Engineer: The target is a DUF4143 domain-containing protein from Sulfolobaceae.

Its sequence is: MISRVAVRAKDKGRVIENLVALKLFRDNQLKGLYYVKGKDFEVDFYDEINSRLLQVTYASDKIEEREIRSLLKAEEMLRAKELIVITYDIEGEEEREGKKIKLIPLYKFLLS

The starting nanobody is: EVQLVESGGGLVQPGGSLRLSCAASGFTFSSSGMSWVRQAPGKGLEWVADINPDGSEKYYVDSVKGRFTISRDNAKKSLYLQMNSLRAEDTAVYYCARSKRVGDIVLLPLHRGQGTLVTVSS

Predicted complex (target, then binder):
């Protein structure tokens, strides 16, 4: 198993993304994980095996609307079954344009 | 098993040139789009260039247009990146990857090999 997921002690955002990446690689046995690059949007993770799009946010008090918009744009084209924002500590669900978006705290996601 | 092995990196002065190679096995190379991506020290992954399966369409990030050329040889299952007029900011580990396009979206696999290091320094 070879992974180039970098861990940066001085970059909290990169640490969180790396932890999520490691969890997803473990769950998927190193298969079916992508970074999504659109013309004017990006999504951190697309898990093709479980049909999930995941954004990792750095903020603990609110979710930037751009993060949500990116998930919706990617879902429209990829038809993912789940839209997830991994947060530092926010848990819940939101609905945008008829689509459910799950908010899952990092610790809960890592334990799942 | 899919394998992608990058080579051709090294130390070069600004203004110099390098040609990177990527040897592919374990999949039907001629049916797959291919990309070069890079990761500079302390930075995230950056998509650099993409080429469609028959090589007729090529795409580049703006910062390398006119300096880098992506190409492929389907008979040899090989992908190349010719890098001219190199700059310090081109210093990075370079990886080749299978690209997958869905409409205007490019999906870049997160699992990567060892890559090849390009260092542009006086």
């Amino acid at each position: 198993m070879i992974s180039r997921v970098a861990v940066r002690a001085k970059d909290k955002g990169r640490v969180i993304e790396n932890l999520v990446a490691l969890k997803l690689f473990r769950d998927n046995q190193l298969k079916g994980l992508y970074y999504v690059k659109g013309k004017d949007f990006e999504v951190d993770f697309y898990d093709e095996i479980n049909s999930r799009l995941l954004q990792v946010t750095y903020a603990s008090d609110k979710i930037e609307e751009r993060e949500i918009r990116s998930l919706l744009k990617a879902e429209e084209m990829l038809r993912a079954k789940e839209l997830i924002v991994i947060t530092y500590d926010i848990e819940g669900e939101e609905e945008r344009e008829g689509k459910k978006i799950k908010l899952i705290p990092l610790y809960k996601f890592l334990l799942s | 098993e899919v394998q992608l092995v990058e080579s051709g990196g090294g130390l070069v002065q600004p203004g110099g040139s390098l040609r990177l190679s990527c040897a592919a096995s374990g999949f039907t190379f001629s049916s797959s789009g291919m990309s070069w991506v890079r990761q500079a020290p302390g930075k995230g992954l950056e998509w650099v260039a993409d080429i469609n399966p028959d090589g007729s369409e090529k795409y580049y990030v703006d910062s390398v247009k006119g300096r880098f050329t992506i190409s492929r040889d389907n008979a040899k299952k090989s992908l190349y990146l010719q890098m001219n007029s190199l700059r310090a900011e081109d210093t990075a580990v370079y990886y080749c990857a299978r690209s997958k396009r869905v409409g205007d979206i490019v999906l870049l696999p997160l699992h990567r090999g060892q890559g090849t290091l390009v260092t542009v320094s006086s």

Analyst: All structures and outcomes here are computed, with each verdict resting on a predicted interface score rather than a measurement.

Engineer: Numbering each chain sequentially, what does G to V at position 103 of the binder's CDR3 loop do?

Analyst: The variant scores below the starting design, which remains the baseline. The glycine only grazes target M77, and valine finds no lasting contact. Binder I105 gains packing against target L78, but that does not compensate. Glycine permits backbone shapes that are difficult for a branched residue, so the loop may need that freedom here.

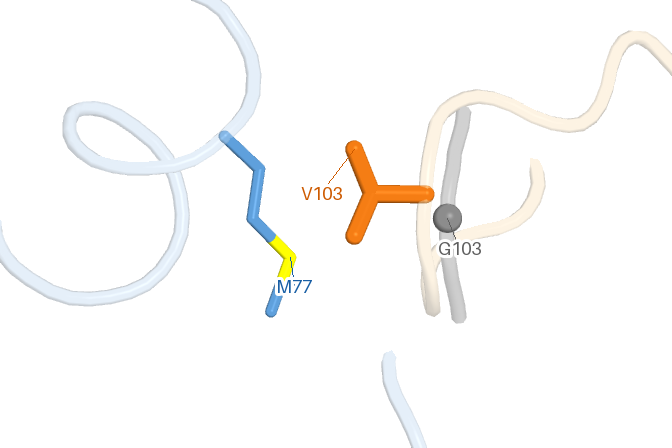
G to V at binder position 103 near target M77, with the old residue in gray, the new side chain in orange and the target in blue. Only one of the repeated predictions is pictured each time, with dashes for its possible hydrogen bonds; the text goes by what most predictions agree on, which may be fewer bonds.

Engineer: What about P to D at position 109, further along CDR3?

Analyst: It scores far above the baseline and is carried forward. Both proline and aspartate rest against target Y34, but binder K100 now also packs against that tyrosine and hydrogen bonds to it. Those additions may help. Another possibility lies in the backbone: binder residues 108 and 110 pair with a target strand, and removing the proline ring between them may let that stretch settle more comfortably.

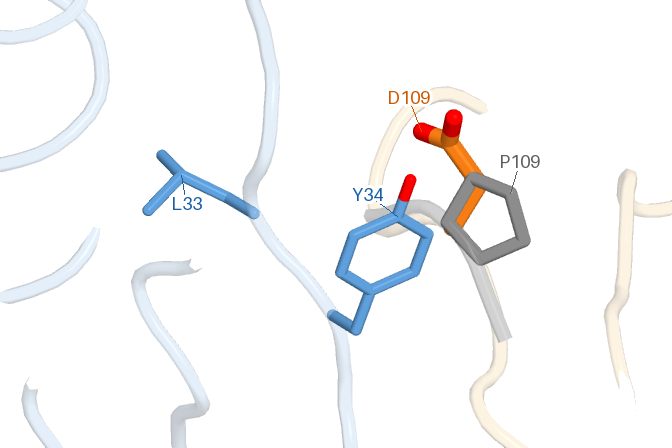
P to D at binder position 109, beside target L33 and Y34.

Engineer: With D109 in place, how does I to V at position 105 fare?

Analyst: It scores about level with the baseline, so I105 stays. In the middle of CDR3, isoleucine lies against a hydrophobic patch made of target V36, F41 and M77. Valine, one carbon smaller, loses V36 but retains the other two, which apparently is enough.

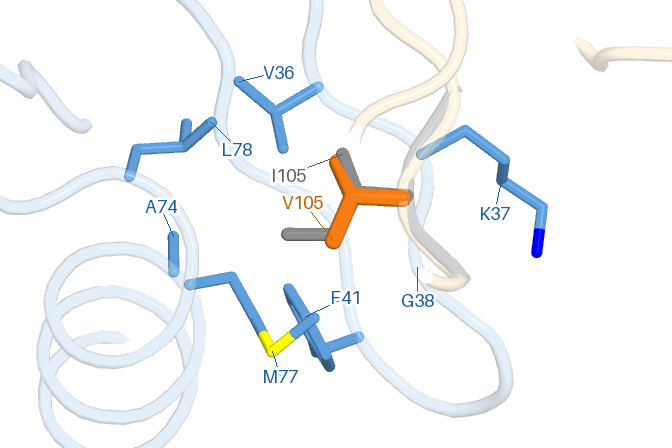
I to V at binder position 105, among target residues including V36, F41 and M77.

Engineer: And L to I at position 110, near the end of CDR3?

Analyst: Predicted affinity is essentially unchanged, and the baseline keeps leucine. Either side chain nestles among target F25, L33, Y34, Y35 and F45, while the backbone hydrogen bonds to that of target L33. This largely aromatic pocket seems indifferent to where the side chain branches.

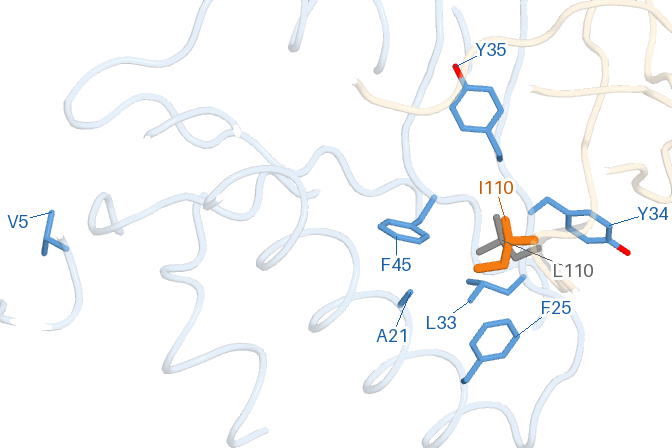
L to I at binder position 110, with surrounding target residues including F25, L33, Y34, Y35 and F45.

Engineer: What happens with D to W at position 104?

Analyst: The score hardly moves, and the substitution is not kept. This CDR3 aspartate only brushes target K37, G38, K39 and M77. Tryptophan does pack against target K39, as a flat ring can along a lysine's hydrocarbon stem, but a new contact at the rim of an interface need not bring a net gain.

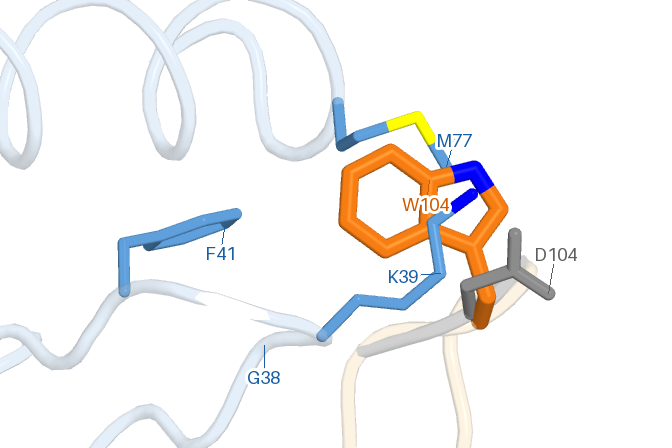
D to W at binder position 104, near target G38, K39, F41 and M77.

Engineer: How does L to V at position 108 compare?

Analyst: It is expected to enhance affinity, and V108 joins D109 in the baseline. The contacts do not explain the gain, since both residues lie against target Y35 and share a backbone hydrogen bond with it. Valine branches at its beta carbon, next to the backbone, and favors extended strands, so it may steady this part of CDR3 in the shape needed for pairing.

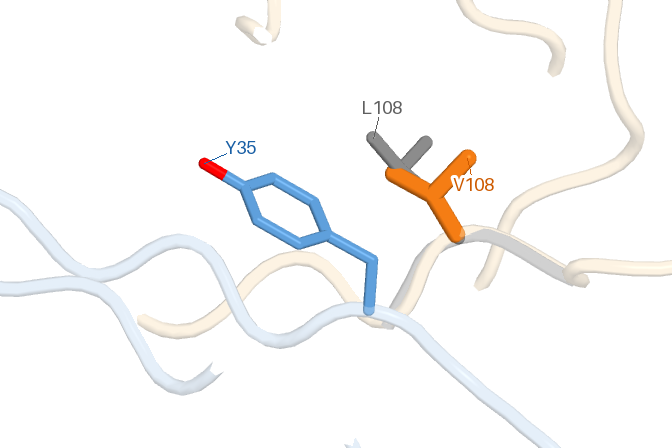
L to V at binder position 108, next to target Y35.

Engineer: What does V to D at position 106 give?

Analyst: That variant is inferior by the score, so valine stays. The backbone hydrogen bond from this CDR3 position to target K37 survives. Although an acid beside a lysine might look attractive, no salt bridge appears. Aspartate is a poor strand former and costly to shield from water, and either property could account for the loss.

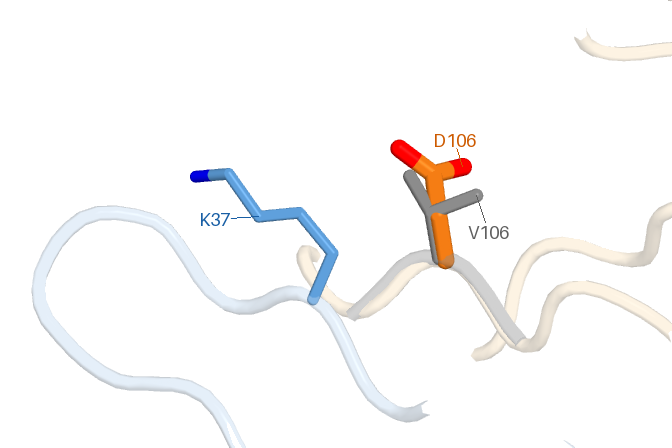
V to D at binder position 106, next to target K37.

Engineer: Does D to E at position 104 change anything?

Analyst: It scores much the same as the baseline, which keeps D104. Glutamate carries the same charge one carbon further out, yet it too only skims target K37, G38, K39 and M77. The extra reach yields no salt bridge with either lysine.

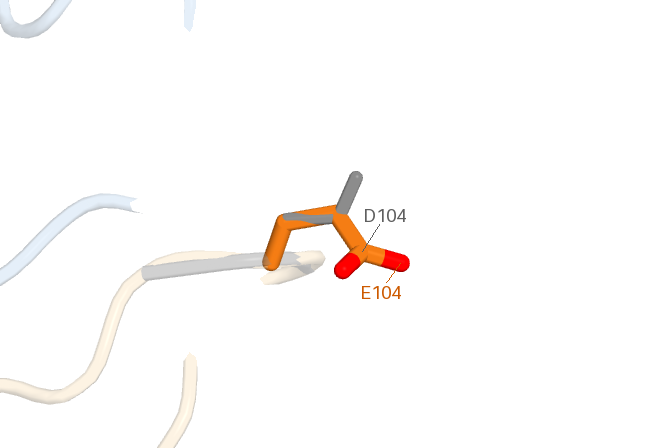
D to E at binder position 104, with no target residue near enough to be drawn.

Engineer: What is the result of L to R at position 107, also in CDR3?

Analyst: This is expected to be a far weaker binder, and it is set aside. Leucine fits among target Y34, V36, Y46 and L78. Arginine retains only Y34 of these and forms a salt bridge with target E48. Meanwhile binder K100 loses its own bridge to E48, along with its hydrogen bond and packing with target Y34. The arginine seems to cost twice, giving up a hydrophobic pocket and taking another residue's partner.

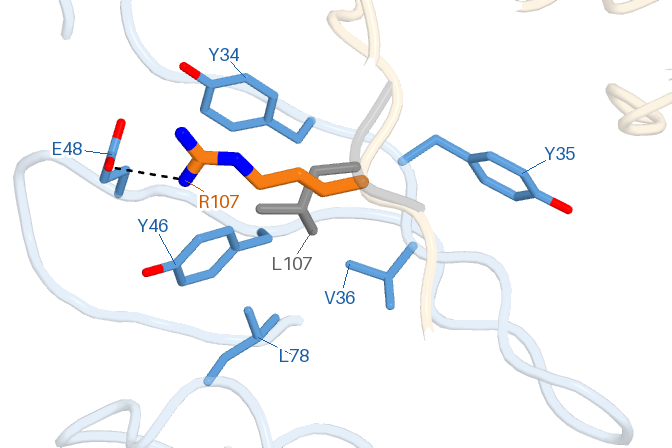
L to R at binder position 107, among target Y34, Y35, V36, Y46, E48 and L78.

Engineer: And V to W at position 108?

Analyst: It scores below the baseline, so V108 remains. Tryptophan preserves the backbone hydrogen bond and packing with target Y35, and even extends to target K37. Touching more of the target is evidently not sufficient. Like leucine, tryptophan lacks beta branching, which fits the idea that strand shape matters more here than bulk.

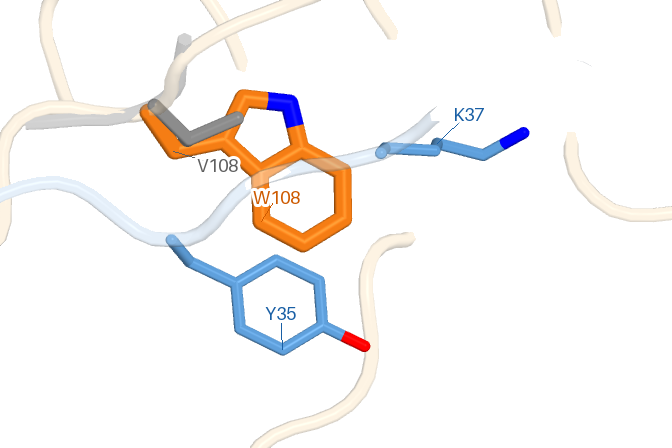
V to W at binder position 108, beside target Y35 and K37.

Engineer: How about V to I at position 108?

Analyst: The two are about equal by the score, and valine is retained. Isoleucine makes the same backbone bond and side-chain contact with target Y35. Both beta-branched residues thus do well where leucine and tryptophan trail valine. Because isoleucine and leucine are the same size, branching looks the likelier explanation.

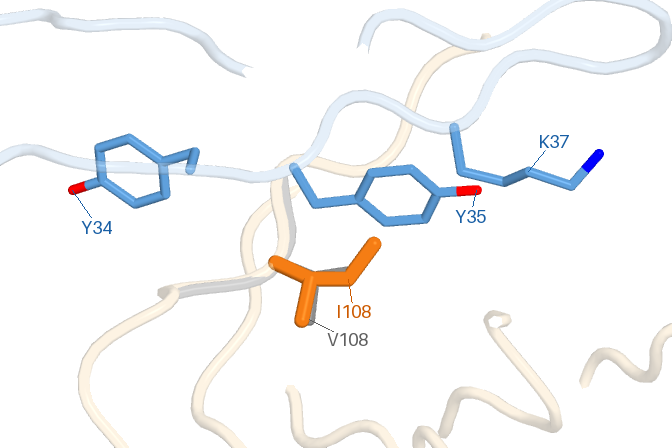
V to I at binder position 108, near target Y34, Y35 and K37.

Engineer: Near the start of CDR3, what does K to R at position 100 do?

Analyst: No real change in affinity is expected, so K100 stays. Lysine forms a salt bridge with target E48 and both packs against and hydrogen bonds to target Y34. Arginine keeps only the bridge. That suggests the tyrosine contacts are dispensable, at least when arginine supplies the charge.

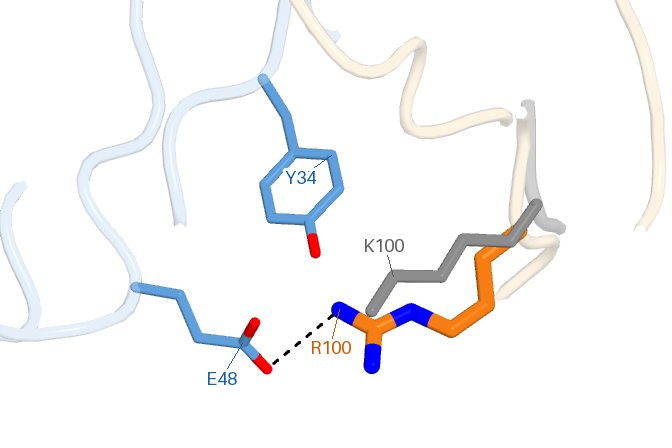
K to R at binder position 100, with target Y34 and E48.

Engineer: Where does L to Q at position 107 land?

Analyst: It is expected to reduce affinity and is not adopted. Glutamine still meets target Y34 and Y46 but loses leucine's contacts with target V36 and L78, and binder K100 no longer hydrogen bonds to target Y34. Even without a charge, a polar tip appears poorly suited to this hydrophobic pocket.

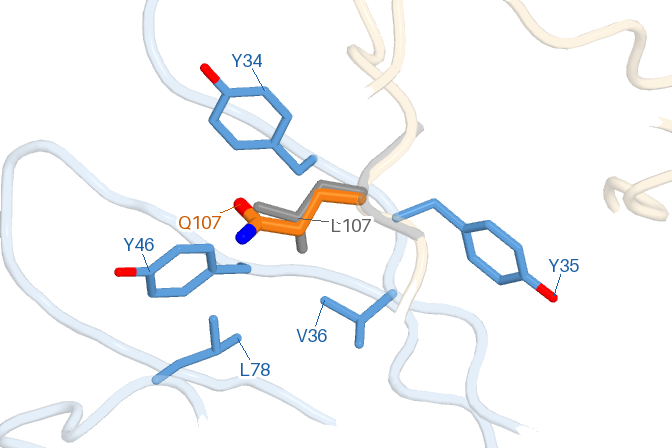
L to Q at binder position 107, among target Y34, Y35, V36, Y46 and L78.

Engineer: What about D to P at position 109, restoring the original residue now that V108 is present?

Analyst: The variant is far inferior by the score, and D109 stays. Both residues lie against target Y34, and this time no accompanying change shows up at binder K100, so its contacts cannot readily explain the gap. Proline fares much worse with either leucine or valine before it. I infer a backbone effect, as proline is constrained and lacks an amide hydrogen, though a specific benefit from aspartate remains possible.

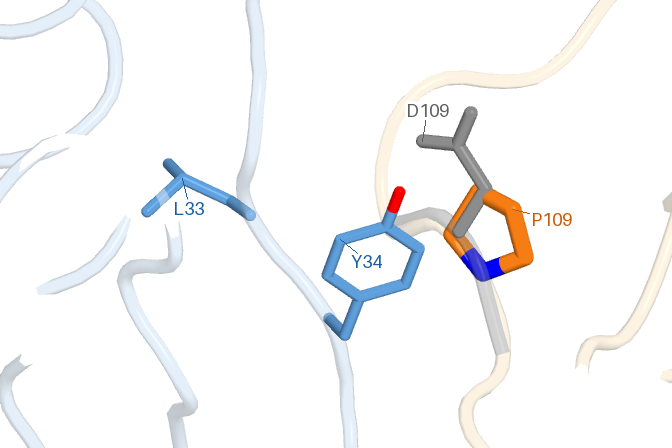
D to P at binder position 109, beside target L33 and Y34.

Engineer: How does L to V at position 110 turn out?

Analyst: It scores on a par with the baseline, which keeps L110. Valine gives up target Y35 but still contacts target F25, L33, Y34 and F45, and the backbone bond to L33 holds. The pocket appears to accept a somewhat smaller hydrophobic side chain.

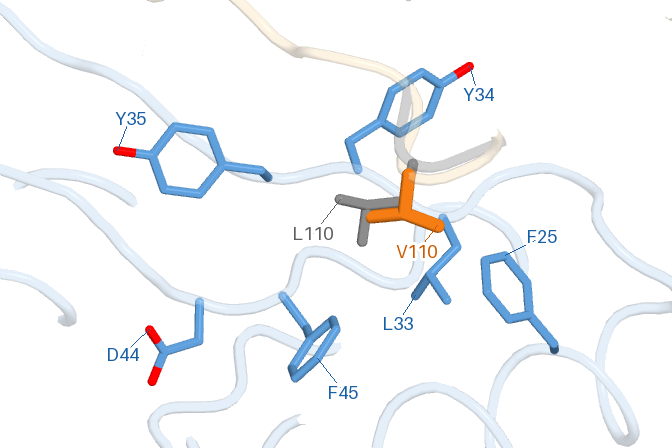
L to V at binder position 110, among target F25, L33, Y34, Y35, D44 and F45.

Engineer: And V to I at position 102?

Analyst: Expected affinity is about the same, so valine remains at this CDR3 position. It sits against target L78, whereas isoleucine makes only glancing contact with target M77 and L78. The hydrogen bond from binder K100 to target Y34 also disappears, another sign that this bond may contribute little.

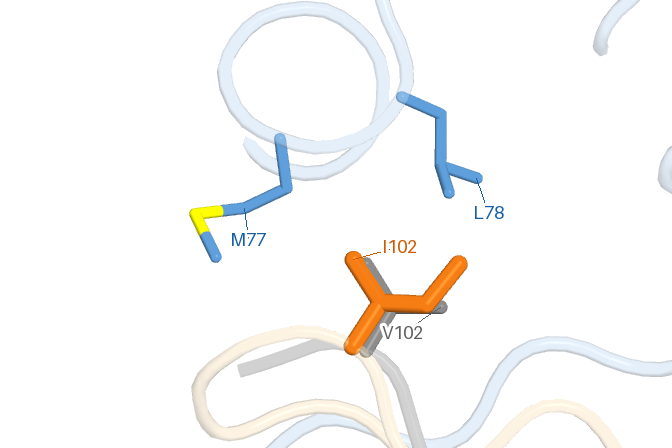
V to I at binder position 102, near target M77 and L78.

Engineer: What comes of V to W at position 106?

Analyst: It is neither superior nor inferior by the score, and V106 is kept. With either residue, the only steady contact is the backbone hydrogen bond to target K37. There is evidently room for a large ring, and beta branching is not required. The earlier loss with aspartate may therefore reflect its charge or its particularly poor fit to strands.

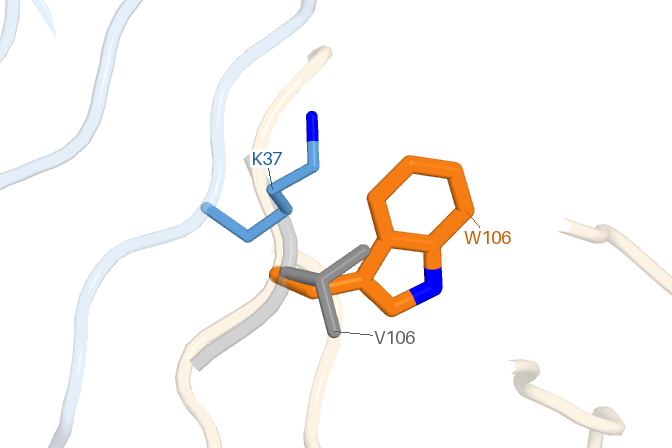
V to W at binder position 106, next to target K37.

Engineer: What does L to V at position 107 do?

Analyst: The variant is expected to be a weaker binder, so leucine stays. Valine reaches target Y34 and L78 but not V36 or Y46, and binder K100 loses its hydrogen bond to target Y34. Being hydrophobic seems insufficient without the length to fill the pocket. Arginine, glutamine and valine all lose target V36, and all score below leucine.

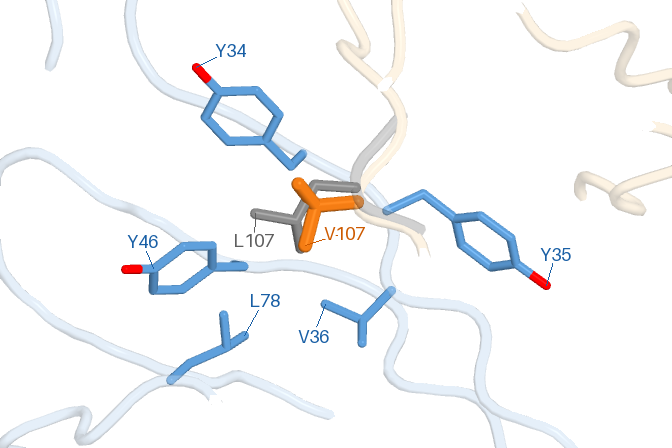
L to V at binder position 107, among target Y34, Y35, V36, Y46 and L78.

Engineer: How does D to N at position 104 fare?

Analyst: It roughly matches the baseline's score and is not carried forward. Asparagine removes the charge while keeping a similar shape and the same faint contacts with target K37, G38, K39 and M77. Together with glutamate and tryptophan, it suggests that neither negative charge nor size matters much here.

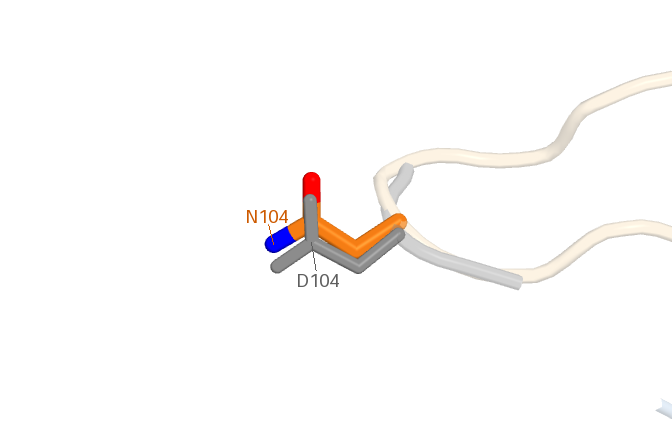
D to N at binder position 104, with no target residue close enough to appear.

Engineer: Which design is best overall?

Analyst: The one combining P to D at position 109 with L to V at position 108. It scores far above the starting nanobody, and its interface is predicted with confidence.

Its sequence is: EVQLVESGGGLVQPGGSLRLSCAASGFTFSSSGMSWVRQAPGKGLEWVADINPDGSEKYYVDSVKGRFTISRDNAKKSLYLQMNSLRAEDTAVYYCARSKRVGDIVLVDLHRGQGTLVTVSS

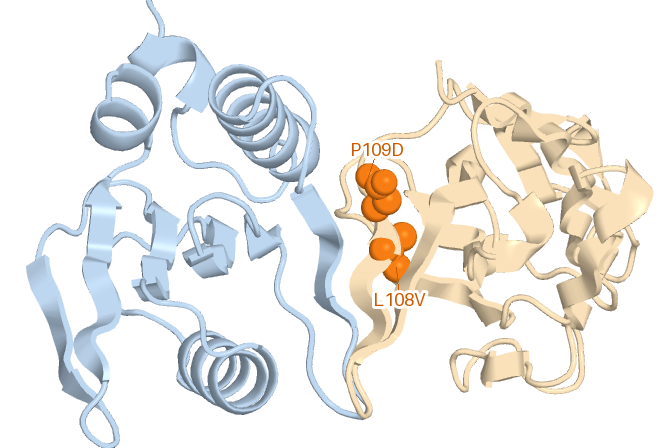
The whole final complex, with the target in pale blue, the binder in pale orange and the substituted side chains V108 and D109 as orange spheres.

Engineer: What does this target want from a binder?

Analyst: The predictions favor a CDR3 that runs alongside the target's strand, with binder positions 106, 108 and 110 making backbone hydrogen bonds to target K37, Y35 and L33, respectively. The framework adds a contact from binder W47 to target K37. Within CDR3, they favor leucine at 107 to fill the pocket of target Y34, V36, Y46 and L78, beta-branched valine or isoleucine at 108, and aspartate over proline at 109.

Elsewhere the binder has more latitude. Leucine, isoleucine or valine suits the aromatic pocket around position 110, and isoleucine or valine serves at 102 and 105. Either lysine or arginine at 100 pairs with target E48, while 104 accepts every replacement tried and 106 takes valine or tryptophan.

The choices expected to reduce affinity most are proline at 109 and arginine at 107. The predictions also disfavor glutamine or valine at 107, leucine or tryptophan at 108, aspartate at 106, and valine in place of the glycine at 103.